User: The site we want to cover on this winged helix DNA-binding domain-containing protein is mostly greasy: leucines, alanines, a valine and an isoleucine on its helices. Lysines, a glutamate and a histidine are mixed in or close by. A binder has to bury oil against oil without stranding charge. Our starting point is a nanobody, which binds mainly through three loops, CDR1 to CDR3.
Target: MPELPELNPVIHGKLRLALLSLLSGVDEAEFTWLRSRTGSTDGNLGAQLMKLEEAGYVTVEKRFVQRKPQTLYRMTEAGRAALTEYVQALKQLLGGAIVS
Starting nanobody: QVQLQESGGGSVQAGGSLTLSCAASGYTSDIFAYGWFRQAPGKENEGVAAILPIIGYTTYADSVKGRFTISRDNAKDTVYLRMNSLKPEDTAIYYCASVDISGPLVLTFEYWGQGTQVTVSS

Modelled complex:
Amino acid sequence: MPELPELNPVIHGKLRLALLSLLSGVDEAEFTWLRSRTGSTDGNLGAQLMKLEEAGYVTVEKRFVQRKPQTLYRMTEAGRAALTEYVQALKQLLGGAIVS
Amino acid sequence: QVQLQESGGGSVQAGGSLTLSCAASGYTSDIFAYGWFRQAPGKENEGVAAILPIIGYTTYADSVKGRFTISRDNAKDTVYLRMNSLKPEDTAIYYCASVDISGPLVLTFEYWGQGTQVTVSS
């Protein structure tokens, strides 16, 4: 029998999946924008973003815009590929549950 | 602990429409997926539709594609199944189900409602 796909454990998390999904729709996002969209605390958000950065799925840039510090996050090509693979694994698993 | 309650079932003639609701209560913030399932008399339980709220992905059984739509209202913790162009073969008890993100990595729905009857007459 074919083996069922495994879900990527770095991506399979409530906040981490939400963050990658949000980042997939933009070129870059500020920490504060991600916080507002996810409703997370600063500490938890920072920790989860660090896990994604350590996996190579996001990059972080700190810069000043009009004398205001900004922390910006971007999804990497590796992150986009991993999210795509994760979603395909989900479709296979969910299709197995719903197959008519 | 998640509790699910279906509503909106009833009797309708073929070609008609119904919308089922599934109200989720308890600790719903960890819910990874909702599904609608149905069981006709003398038949096995079958999947109808599912939604993954975090990414907005939906999927349907082939027998209902183009006729049924699953959706979710984040503000109300409510999942809907809009059923159009109903056929007598859609007659069944419809169940709402969910699984939390901390559940098994092989999606197995953990929490189930008590069901709502849909009857489609010709």
């Amino acid at each position: 029998m074919p083996e069922l796909p495994e879900l990527n454990p770095v991506i399979h998390g409530k906040l981490r999946l939400a963050l990658l999904s949000l980042l997939s729709g933009v070129d870059e996002a500020e920490f504060t924008w991600l916080r507002s969209r996810t409703g997370s605390t600063d500490g938890n958000l920072g920790a989860q973003l660090m896990k994604l950065e350590e996996a190579g799925y996001v990059t972080v840039e700190k810069r000043f815009v009009q004398r205001k510090p900004q922390t910006l996050y971007r999804m990497t090509e590796a992150g986009r590929a991993a999210l795509t693979e994760y979603v395909q694994a989900l479709k296979q698993l969910l299709g197995g549950a719903i197959v008519s | 602990q998640v509790q699910l309650q279906e509503s909106g079932g009833g009797s309708v003639q073929a070609g008609g429409s119904l919308t089922l609701s599934c109200a989720a209560s308890g600790y719903t913030s960890d819910i990874f997926a909702y599904g609608w399932f149905r069981q006709a008399p003398g038949k096995e339980n079958e999947g109808v539709a599912a939604i993954l709220p975090i990414i907005g992905y939906t999927t349907y059984a082939d027998s209902v594609k183009g006729r049924f739509t699953i959706s979710r209202d984040n503000a109300k913790d409510t999942v809907y199944l809009r059923m159009n162009s109903l056929k007598p073969e859609d007659t069944a008890i419809y169940y709402c189900a969910s699984v939390d993100i901390s559940g098994p990595l092989v999606l197995t729905f953990e929490y189930w409602g008590q069901g709502t009857q849909v009857t489609v007459s010709s």

Expert: Number both chains sequentially from their first residue, not by an antibody scheme. Every structure and every outcome discussed here is computed; none has been measured. In the starting model, the nanobody's CDR2 lies over the target's helices, CDR3 reaches the loops around His12, and Asp30 in CDR1 forms a salt bridge with the target's Lys14. Each trial is compared with the reference, meaning the best-scoring design so far.

User: Start with CDR2. The binder's isoleucine 55 rests against the target's Leu17. What happens in the trial of isoleucine 55 to glutamine?

Expert: Predicted affinity is lower, so the reference stays as it is. The model no longer settles on a clear placement, so there are no new contacts to read. A likely reason is polarity: glutamine's amide is a poor partner for a leucine.

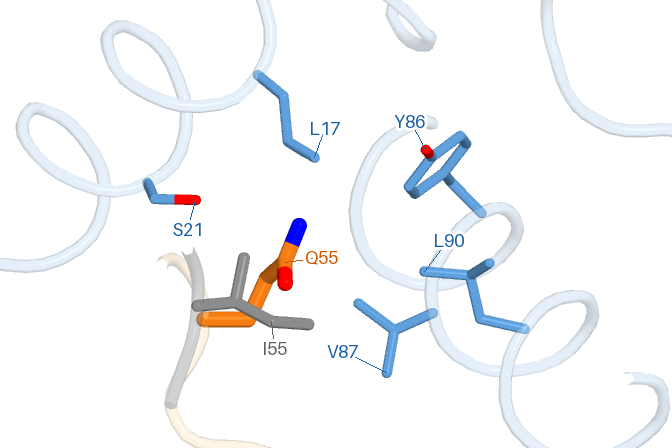
Isoleucine 55 to glutamine, with the old side chain in gray, the new one in orange and the target's Leu17, Ser21, Tyr86, Val87 and Leu90 in blue. In every panel, a dashed line is a polar contact in that particular model; the description keeps to bonds found in a majority of the models.

User: Now CDR3. Valine 106 only grazes the target's Leu93. What about valine 106 to threonine?

Expert: This variant is more likely to bind, by the model, and becomes the new reference. Threonine 106 lightly touches the target's Pro5 and Glu6 as well as Leu93. Next to it, the binder's Leu105 gains a backbone-to-backbone hydrogen bond with Leu7, while Ala50 lets go of Leu94. Threonine is about valine's size but more polar, which may suit a spot beside a glutamate.

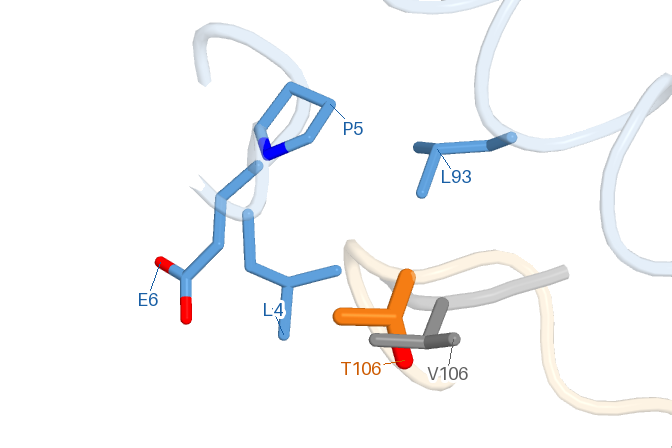
Valine 106 to threonine, near the target's Leu4, Pro5, Glu6 and Leu93.

User: Next, a triple swap: isoleucine 55 to glycine, isoleucine 101 to leucine and leucine 105 to tryptophan. Ile55 touches the target's Leu17. In CDR3, Ile101 meets His12 and Gly13 and has a backbone hydrogen bond to His12, while Leu105 covers Glu6, Leu7 and His12 and holds that bond with Leu7.

Expert: It scores far below the reference, which is kept. No dependable pose emerges. Glycine removes the whole side chain that met Leu17, which probably hurts, but the trial can't divide the blame among the three swaps.

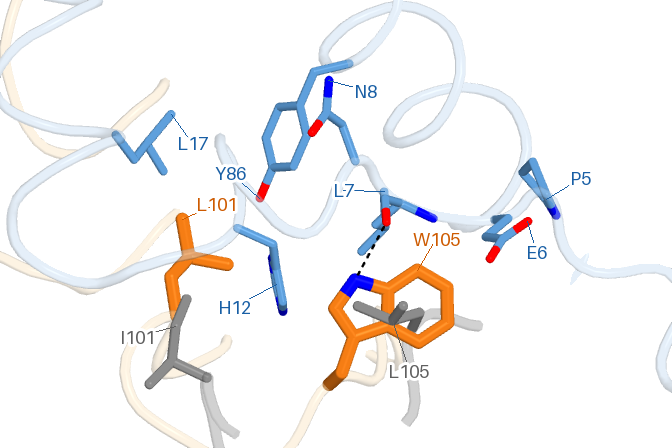
Leucine 105 to tryptophan and isoleucine 101 to leucine, with the target's Pro5, Glu6, Leu7, Asn8, His12, Leu17 and Tyr86.

User: And four at once: phenylalanine 32 to lysine, alanine 50 to valine, threonine 59 to serine and phenylalanine 109 to threonine? In CDR1, Phe32 lies against the target's His12, Leu17 and Leu90. In CDR2, Ala50 meets Ile98 and Thr59 meets Leu94 and Ile98. Phe109, late in CDR3, just reaches Ala97.

Expert: Predicted affinity drops a long way, and the reference is unchanged. The model offers no reliable arrangement to inspect. Lysine 32 would put a positive charge where an aromatic ring met two leucines, a plausible part of the trouble, though the other three swaps could matter too.

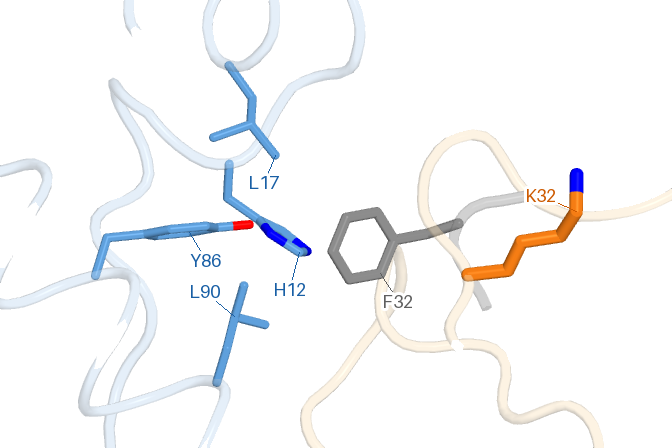
Phenylalanine 32 to lysine, beside the target's His12, Leu17, Tyr86 and Leu90.

User: Suppose the replacements stay greasy: phenylalanine 32 to isoleucine, isoleucine 55 to leucine, leucine 107 to valine and phenylalanine 109 to leucine. Phe32, Ile55 and Phe109 have the contacts already described, and Leu107 in CDR3 touches the target's Leu7, Leu93 and Leu94.

Expert: This set is much less likely to bind, by the model, so none of it is carried forward. The pose is again unclear. Both aromatic rings are gone, and that loss of size may count, but nothing here separates one swap from another.

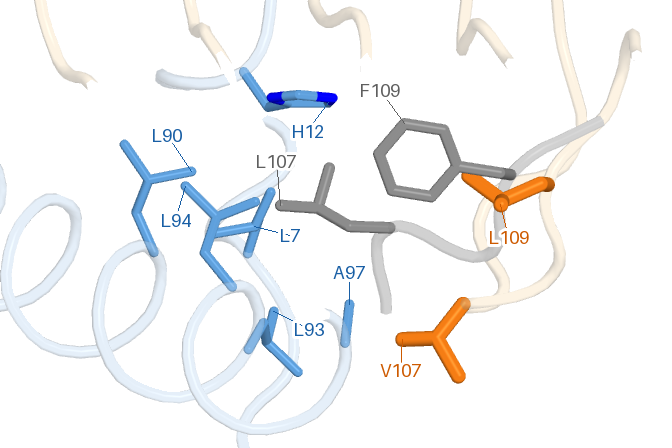
Leucine 107 to valine and phenylalanine 109 to leucine, laid onto the earlier design's pose, with the target's Leu7, His12, Leu90, Leu93, Leu94 and Ala97.

User: Here is a single swap: alanine 50 to proline. The alanine sits in CDR2 against the target's Ile98.

Expert: It scores far below the reference, which keeps its alanine. The placement is lost, and this time one swap is responsible. Proline is still nonpolar, so the likelier problem is its ring, which restricts the backbone.

User: What about leucine 52 to aspartate, leucine 105 to glycine, threonine 106 back to valine and phenylalanine 109 to proline? Leu52 in CDR2 meets the target's Leu90 and Leu94. Leu105 covers Glu6, Leu7 and His12 with its backbone bond to Leu7, Thr106 brushes Pro5, Glu6 and Leu93, and Phe109 grazes Ala97.

Expert: By prediction, affinity is far lower, and the reference stands. There is no trustworthy pose. Aspartate 52 would set a negative charge against two leucines, a probable cost, but four swaps together leave the cause open.

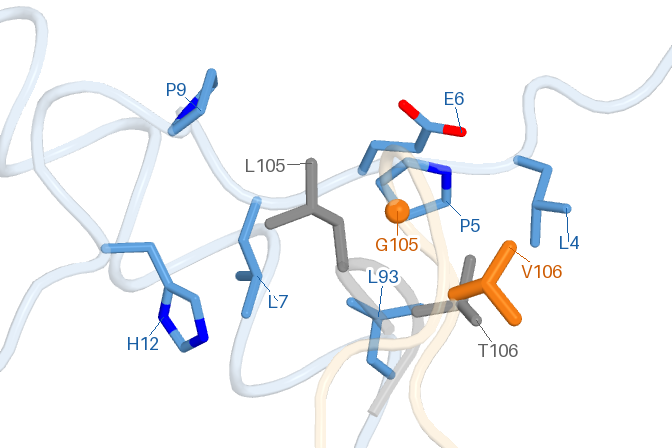
Leucine 105 to glycine and threonine 106 to valine, laid onto the earlier design's pose, with the target's Leu4, Pro5, Glu6, Leu7, Pro9, His12 and Leu93.

User: Try isoleucine 54 to valine, leucine 107 to valine and phenylalanine 109 to proline. Ile54 in CDR2 touches the target's Lys14 and Leu17, Leu107 touches Leu7, Leu93 and Leu94, and Phe109 lightly meets Ala97.

Expert: The model rates this trio much less likely to bind, and the reference doesn't change. It finds no firm placement. Two of the swaps only trim a greasy side chain, while proline 109 gives up an aromatic ring and stiffens the backbone. That last change is a suspect, not a proven cause.

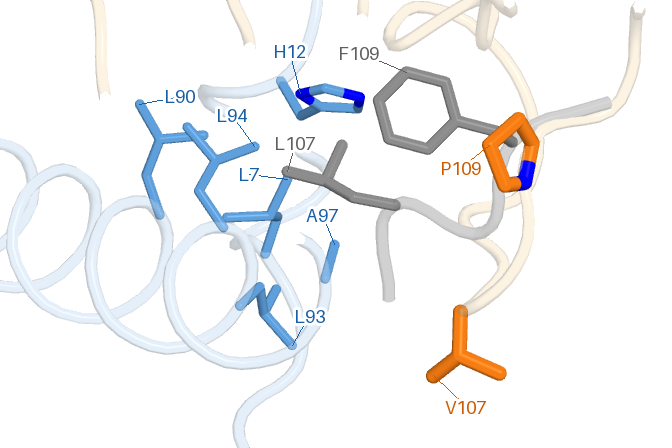
Leucine 107 to valine and phenylalanine 109 to proline, laid onto the earlier design's pose, with the target's Leu7, His12, Leu90, Leu93, Leu94 and Ala97.

User: Now threonine 59 to glutamate alone. This CDR2 threonine meets the target's Leu94 and Ile98.

Expert: Its score is level with the reference, so threonine stays for now. Glutamate 59 still touches Leu94 but not Ile98, and the binder's Ala50 also loses Ile98. Lys91 is close by, yet no salt bridge appears in this pose. Perhaps the lost greasy contact is offset by having a negative charge near that lysine.

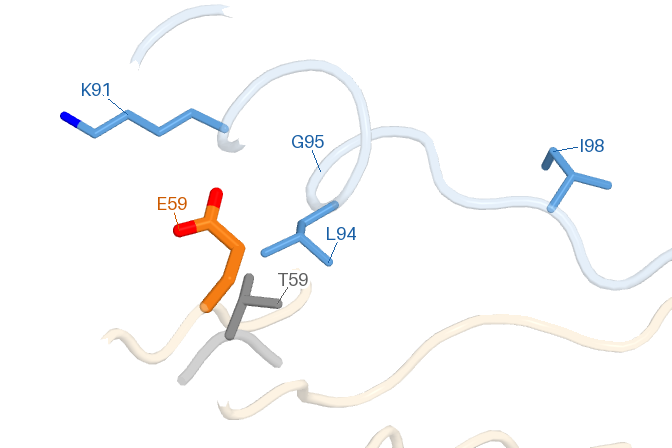
Threonine 59 to glutamate, near the target's Lys91, Leu94, Gly95 and Ile98.

User: Another foursome: leucine 52 to glycine, isoleucine 54 to leucine, leucine 105 to tyrosine and leucine 107 to phenylalanine. Leu52 meets the target's Leu90 and Leu94, Ile54 meets Lys14 and Leu17, Leu105 has Glu6, Leu7 and His12, and Leu107 has Leu7, Leu93 and Leu94.

Expert: It lands far below the reference in predicted affinity, so nothing is adopted. The pose can't be trusted. Glycine 52 leaves two target leucines without a side chain to meet, while the two new rings demand more room. Either could contribute, and the trial doesn't say which does.

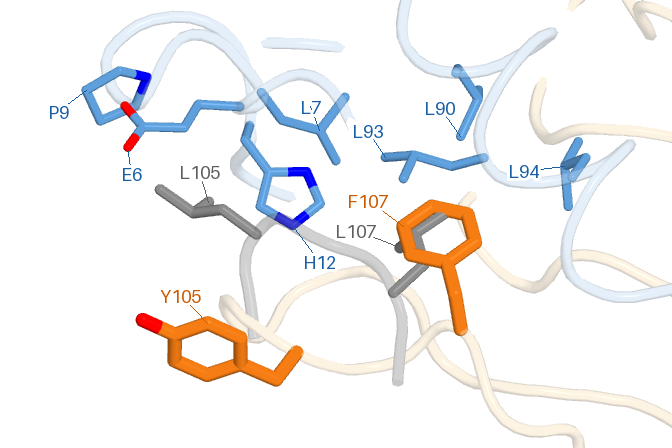
Leucine 107 to phenylalanine and leucine 105 to tyrosine, with the target's Glu6, Leu7, Pro9, His12, Leu90, Leu93 and Leu94.

User: How about phenylalanine 32 to tyrosine, isoleucine 54 to aspartate and leucine 105 to phenylalanine? Phe32 touches the target's His12, Leu17 and Leu90, Ile54 touches Lys14 and Leu17, and Leu105 touches Glu6, Leu7 and His12.

Expert: The combination is far less likely to bind, by the model, and the reference remains. No clear pose comes back. Aspartate 54 might have paired with Lys14, but it would also bring charge to Leu17, which is a likely penalty. The two aromatic swaps can't be ruled out as causes.

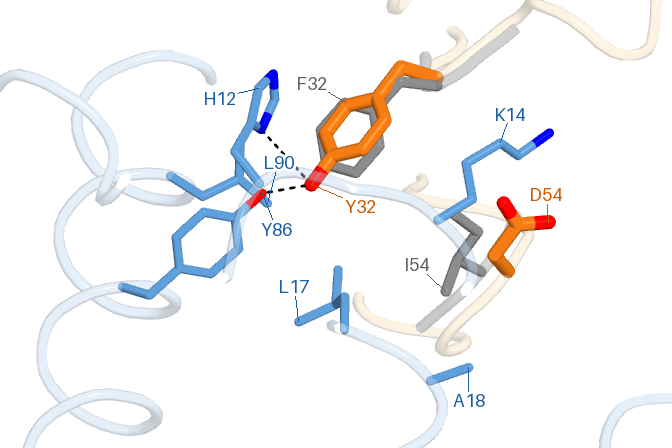
Phenylalanine 32 to tyrosine and isoleucine 54 to aspartate, with the target's His12, Lys14, Leu17, Ala18, Tyr86 and Leu90.

User: Consider serine 29 to aspartate, leucine 52 to valine and leucine 107 to valine. Ser29 in CDR1 makes a backbone hydrogen bond to the target's Lys14. Leu52 meets Leu90 and Leu94, and Leu107 meets Leu7, Leu93 and Leu94.

Expert: Predicted affinity is far higher, and all three swaps enter the reference. Aspartate 29 keeps the backbone bond to Lys14. Valine 52 holds only Leu90, valine 107 holds Leu7 and Leu93, and Ile54 releases Lys14. With fewer contacts overall, the pose doesn't explain the gain. A negative charge near Lys14 may help, but no trial isolates it.

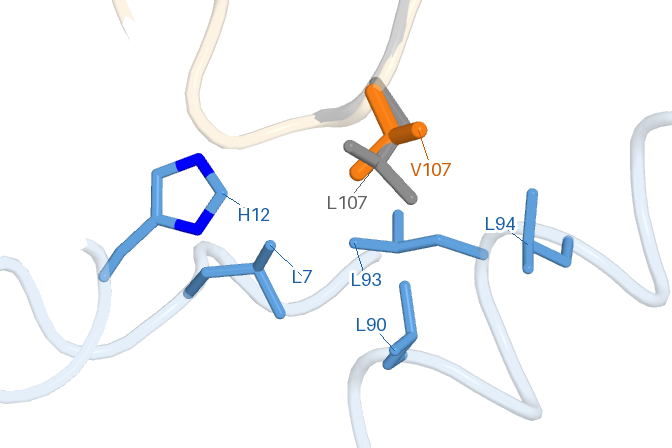
Leucine 107 to valine, near the target's Leu7, His12, Leu90, Leu93 and Leu94.

User: From there, alanine 50 to serine, isoleucine 54 to threonine and threonine 106 to arginine? Ala50 meets the target's Ile98, Ile54 now meets Leu17 and Ala18, and Thr106 brushes Pro5, Glu6 and Leu93.

Expert: This one scores far below the reference, which is retained, even though the contacts look rich. Arginine 106 forms salt bridges with Glu3 and Glu6, and its side chain hydrogen-bonds to the backbone of Leu4. Serine 50 and threonine 54 keep their predecessors' partners, Tyr57 gains Val87, and Thr59 gains a firmer hold on Leu94. The contacts don't account for the fall. One possibility is the cost of placing two more polar side chains against greasy neighbors.

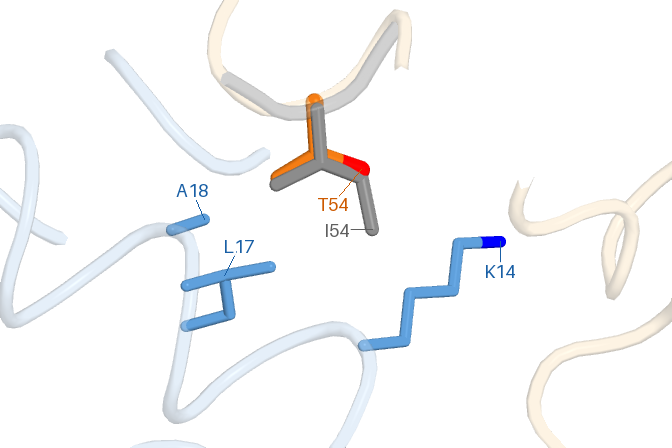
Isoleucine 54 to threonine, near the target's Lys14, Leu17 and Ala18.

User: Then a small one, valine 52 to isoleucine. The valine touches the target's Leu90.

Expert: Predicted affinity is lower, so valine stays. Isoleucine 52 reaches Leu94 as well as Leu90, and Thr59 also presses on Leu94, while Leu105 loses Glu6. More greasy contact would normally look favorable, so the contacts leave this result largely unexplained. The extra bulk may simply fit less well.

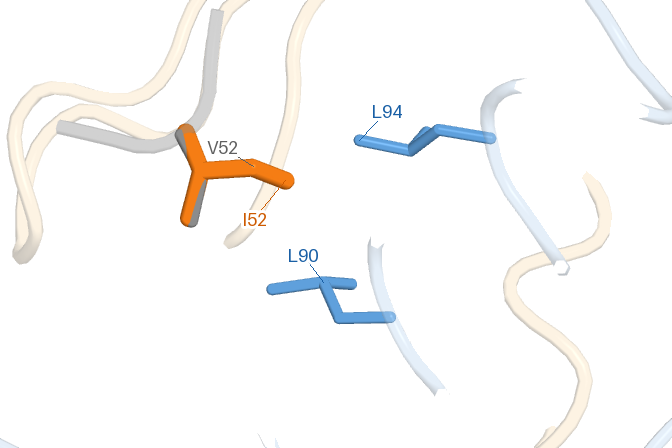
Valine 52 to isoleucine, near the target's Leu90 and Leu94.

User: What of aspartate 29 back to serine, isoleucine 54 to arginine and tyrosine 57 to arginine? Asp29 has the backbone bond to the target's Lys14, Ile54 meets Leu17 and Ala18, and Tyr57 in CDR2 lies on Lys91 and Leu94.

Expert: The model makes it far less likely to bind, and the reference is untouched. The pose dissolves. Arginine 57 would bring positive charge toward Lys91, so repulsion is a reasonable guess, though the three swaps were made together.

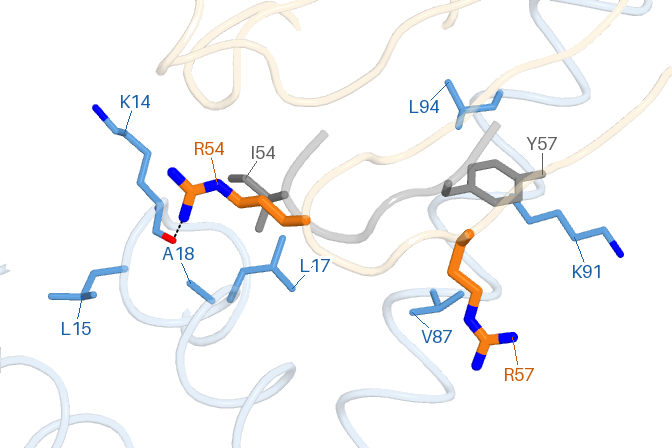
Isoleucine 54 to arginine and tyrosine 57 to arginine, with the target's Lys14, Leu15, Leu17, Ala18, Val87, Lys91 and Leu94.

User: Take position 54 by itself, then: isoleucine 54 to serine, with the target's Leu17 and Ala18 as the old partners.

Expert: It scores below the reference, and isoleucine is kept. Serine 54 has only a faint touch on Leu17 and none on Ala18, although Leu105 picks up Leu7. A small polar side chain probably covers this greasy spot too thinly.

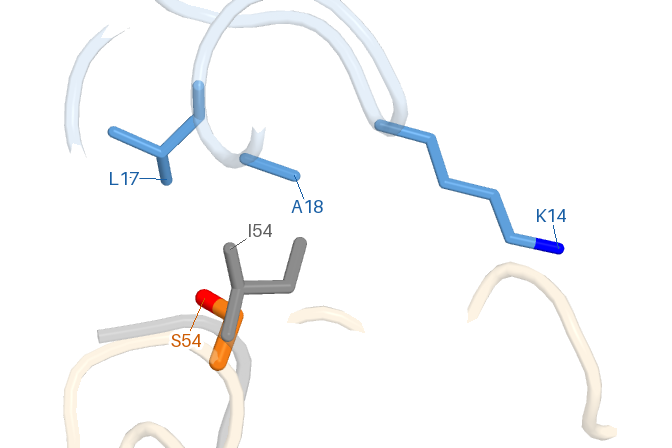
Isoleucine 54 to serine, near the target's Lys14, Leu17 and Ala18.

User: Next, valine 52 to isoleucine, tyrosine 57 to tryptophan and leucine 105 to tyrosine. Val52 meets the target's Leu90, Tyr57 meets Lys91 and Leu94, and Leu105 meets Glu6 and His12 and has the backbone bond with Leu7.

Expert: Predicted affinity is far lower, and the reference holds. Isoleucine 52 adds Leu94, and tryptophan 57 keeps both old partners. Ile31 gains a backbone hydrogen bond to Lys14, Phe32 gains Leu17, and Ile54 gains Lys14. CDR3 pays, however: tyrosine 105 keeps Glu6 but loses His12 and the bond with Leu7, and Ile101 loses its backbone bond to His12. Tyrosine's larger, more polar side chain may disturb that stretch.

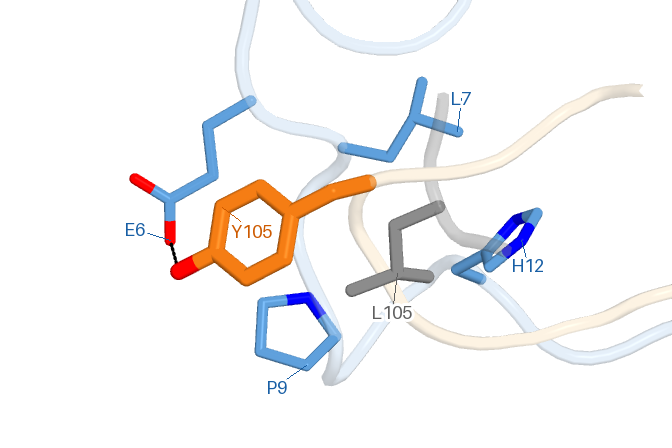
Leucine 105 to tyrosine, near the target's Glu6, Leu7, Pro9 and His12.

User: And isoleucine 55 to leucine, threonine 59 to glutamate, valine 99 to serine and proline 104 to glycine? Ile55 touches the target's Leu17, and Thr59 grazes Leu94 and Ile98. Val99 and Pro104, both in CDR3, have no lasting contact with the target.

Expert: This set is more likely to bind, by the model, and all four swaps join the reference. Leucine 55 reaches Tyr86 as well as Leu17. Glutamate 59 now forms a salt bridge with Lys91 and stays on Leu94, an attraction of opposite charges that may help. Glycine 104 makes a backbone hydrogen bond to His12, while serine 99 still has no steady partner. Elsewhere, Phe32 gains Leu17, Ala50 gains Leu94 and Tyr57 gains Val87, while Val107 loses Leu7. Credit belongs to the set.

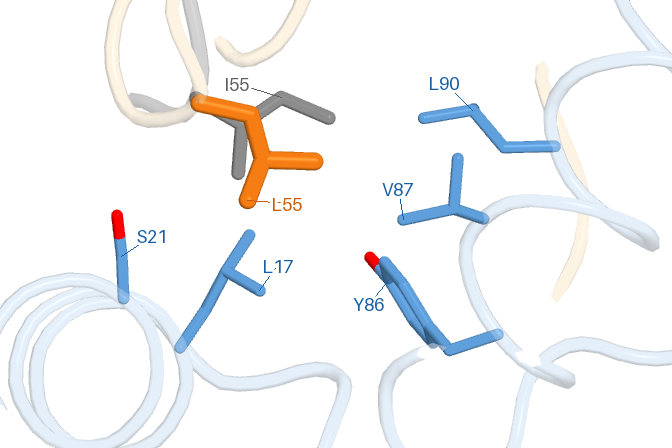
Isoleucine 55 to leucine, near the target's Leu17, Ser21, Tyr86, Val87 and Leu90.

User: What about isoleucine 101 to threonine, leucine 105 to tyrosine and threonine 106 to methionine? Ile101 covers the target's His12, Gly13 and Lys14 and has a backbone bond to His12. Leu105 covers Glu6, Leu7, Pro9 and His12 with its backbone bond to Leu7, and Thr106 lightly meets Leu7, His12 and Leu93.

Expert: It scores far below the reference, which is kept. Threonine 101 merely skims His12, and its backbone bond is gone. Tyrosine 105 holds Glu6 and Pro9 but loses Leu7, His12 and the backbone bond, while methionine 106 moves onto Leu4. Phe32 also loses Leu17, and Glu59 loses its salt bridge with Lys91. Replacing two greasy side chains with more polar ones probably weakens CDR3's hold, but the shares can't be split.

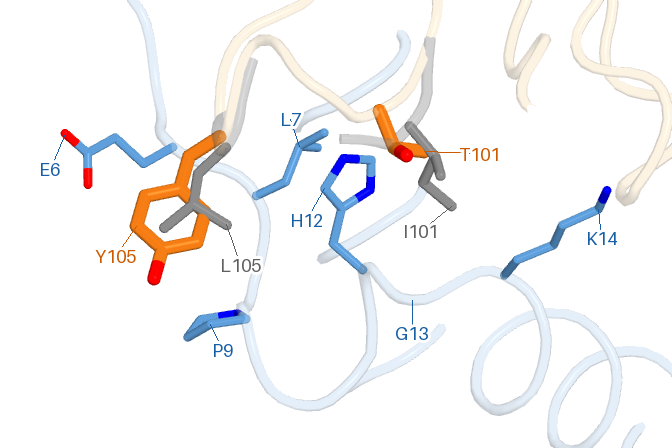
Leucine 105 to tyrosine and isoleucine 101 to threonine, with the target's Glu6, Leu7, Pro9, His12, Gly13 and Lys14.

User: So which design is best overall?

Expert: It is the reference as it now stands, with aspartate 29, valine 52, leucine 55, glutamate 59, serine 99, glycine 104, threonine 106 and valine 107. Its predicted affinity is far higher than the starting design's, and its modelled interface is confident. Whether it binds in reality is unknown.
Final nanobody: QVQLQESGGGSVQAGGSLTLSCAASGYTDDIFAYGWFRQAPGKENEGVAAIVPILGYTEYADSVKGRFTISRDNAKDTVYLRMNSLKPEDTAIYYCASSDISGGLTVTFEYWGQGTQVTVSS

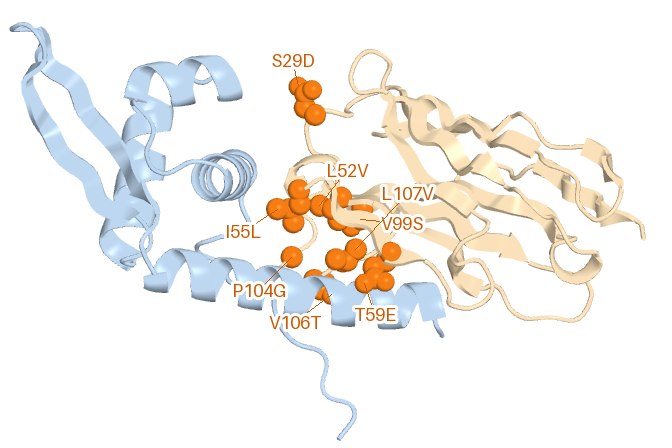
The whole final complex, with the target in pale blue, the binder in pale orange and the side chains that differ from the start as orange spheres.

User: What does this target want from a binder, then?

Expert: The predictions favor a greasy CDR2 core. At 54, isoleucine suits the target's Leu17 and Ala18; serine alone lowers the score, and every set that replaces this isoleucine does far worse. At 55, a greasy side chain suits Leu17: glutamine alone is worse, while leucine appears in both a failing set and a successful one. Position 50 favors small alanine and rejects proline. At 52, valine outscores isoleucine against Leu90, though its advantage over leucine was seen only within a set.

Around that core, keep the aromatic rings of Phe32 and Tyr57, and keep Ile101 and Leu105 facing the loops near His12. Every set that changes any of these does far worse, but none isolates a single position. In both tyrosine 105 variants with a readable pose, the backbone bond to Leu7 is missing.

Use polarity at the edges. Threonine at 106 beats valine on its own. Glutamate at 59 is neutral alone, yet pairs with Lys91 in the final model. Aspartate at 29, near Lys14, arrived in a successful set, so its own value is unproven, as is that of glycine 104. Valine 107 is also uncertain, since it appears in both failing and successful sets.

Avoid polar or charged side chains facing the leucines, proline at 50, and positive charge near the target's lysines. And don't judge by contact counts alone: arginine 106 sat in a design with new salt bridges that still scored far lower.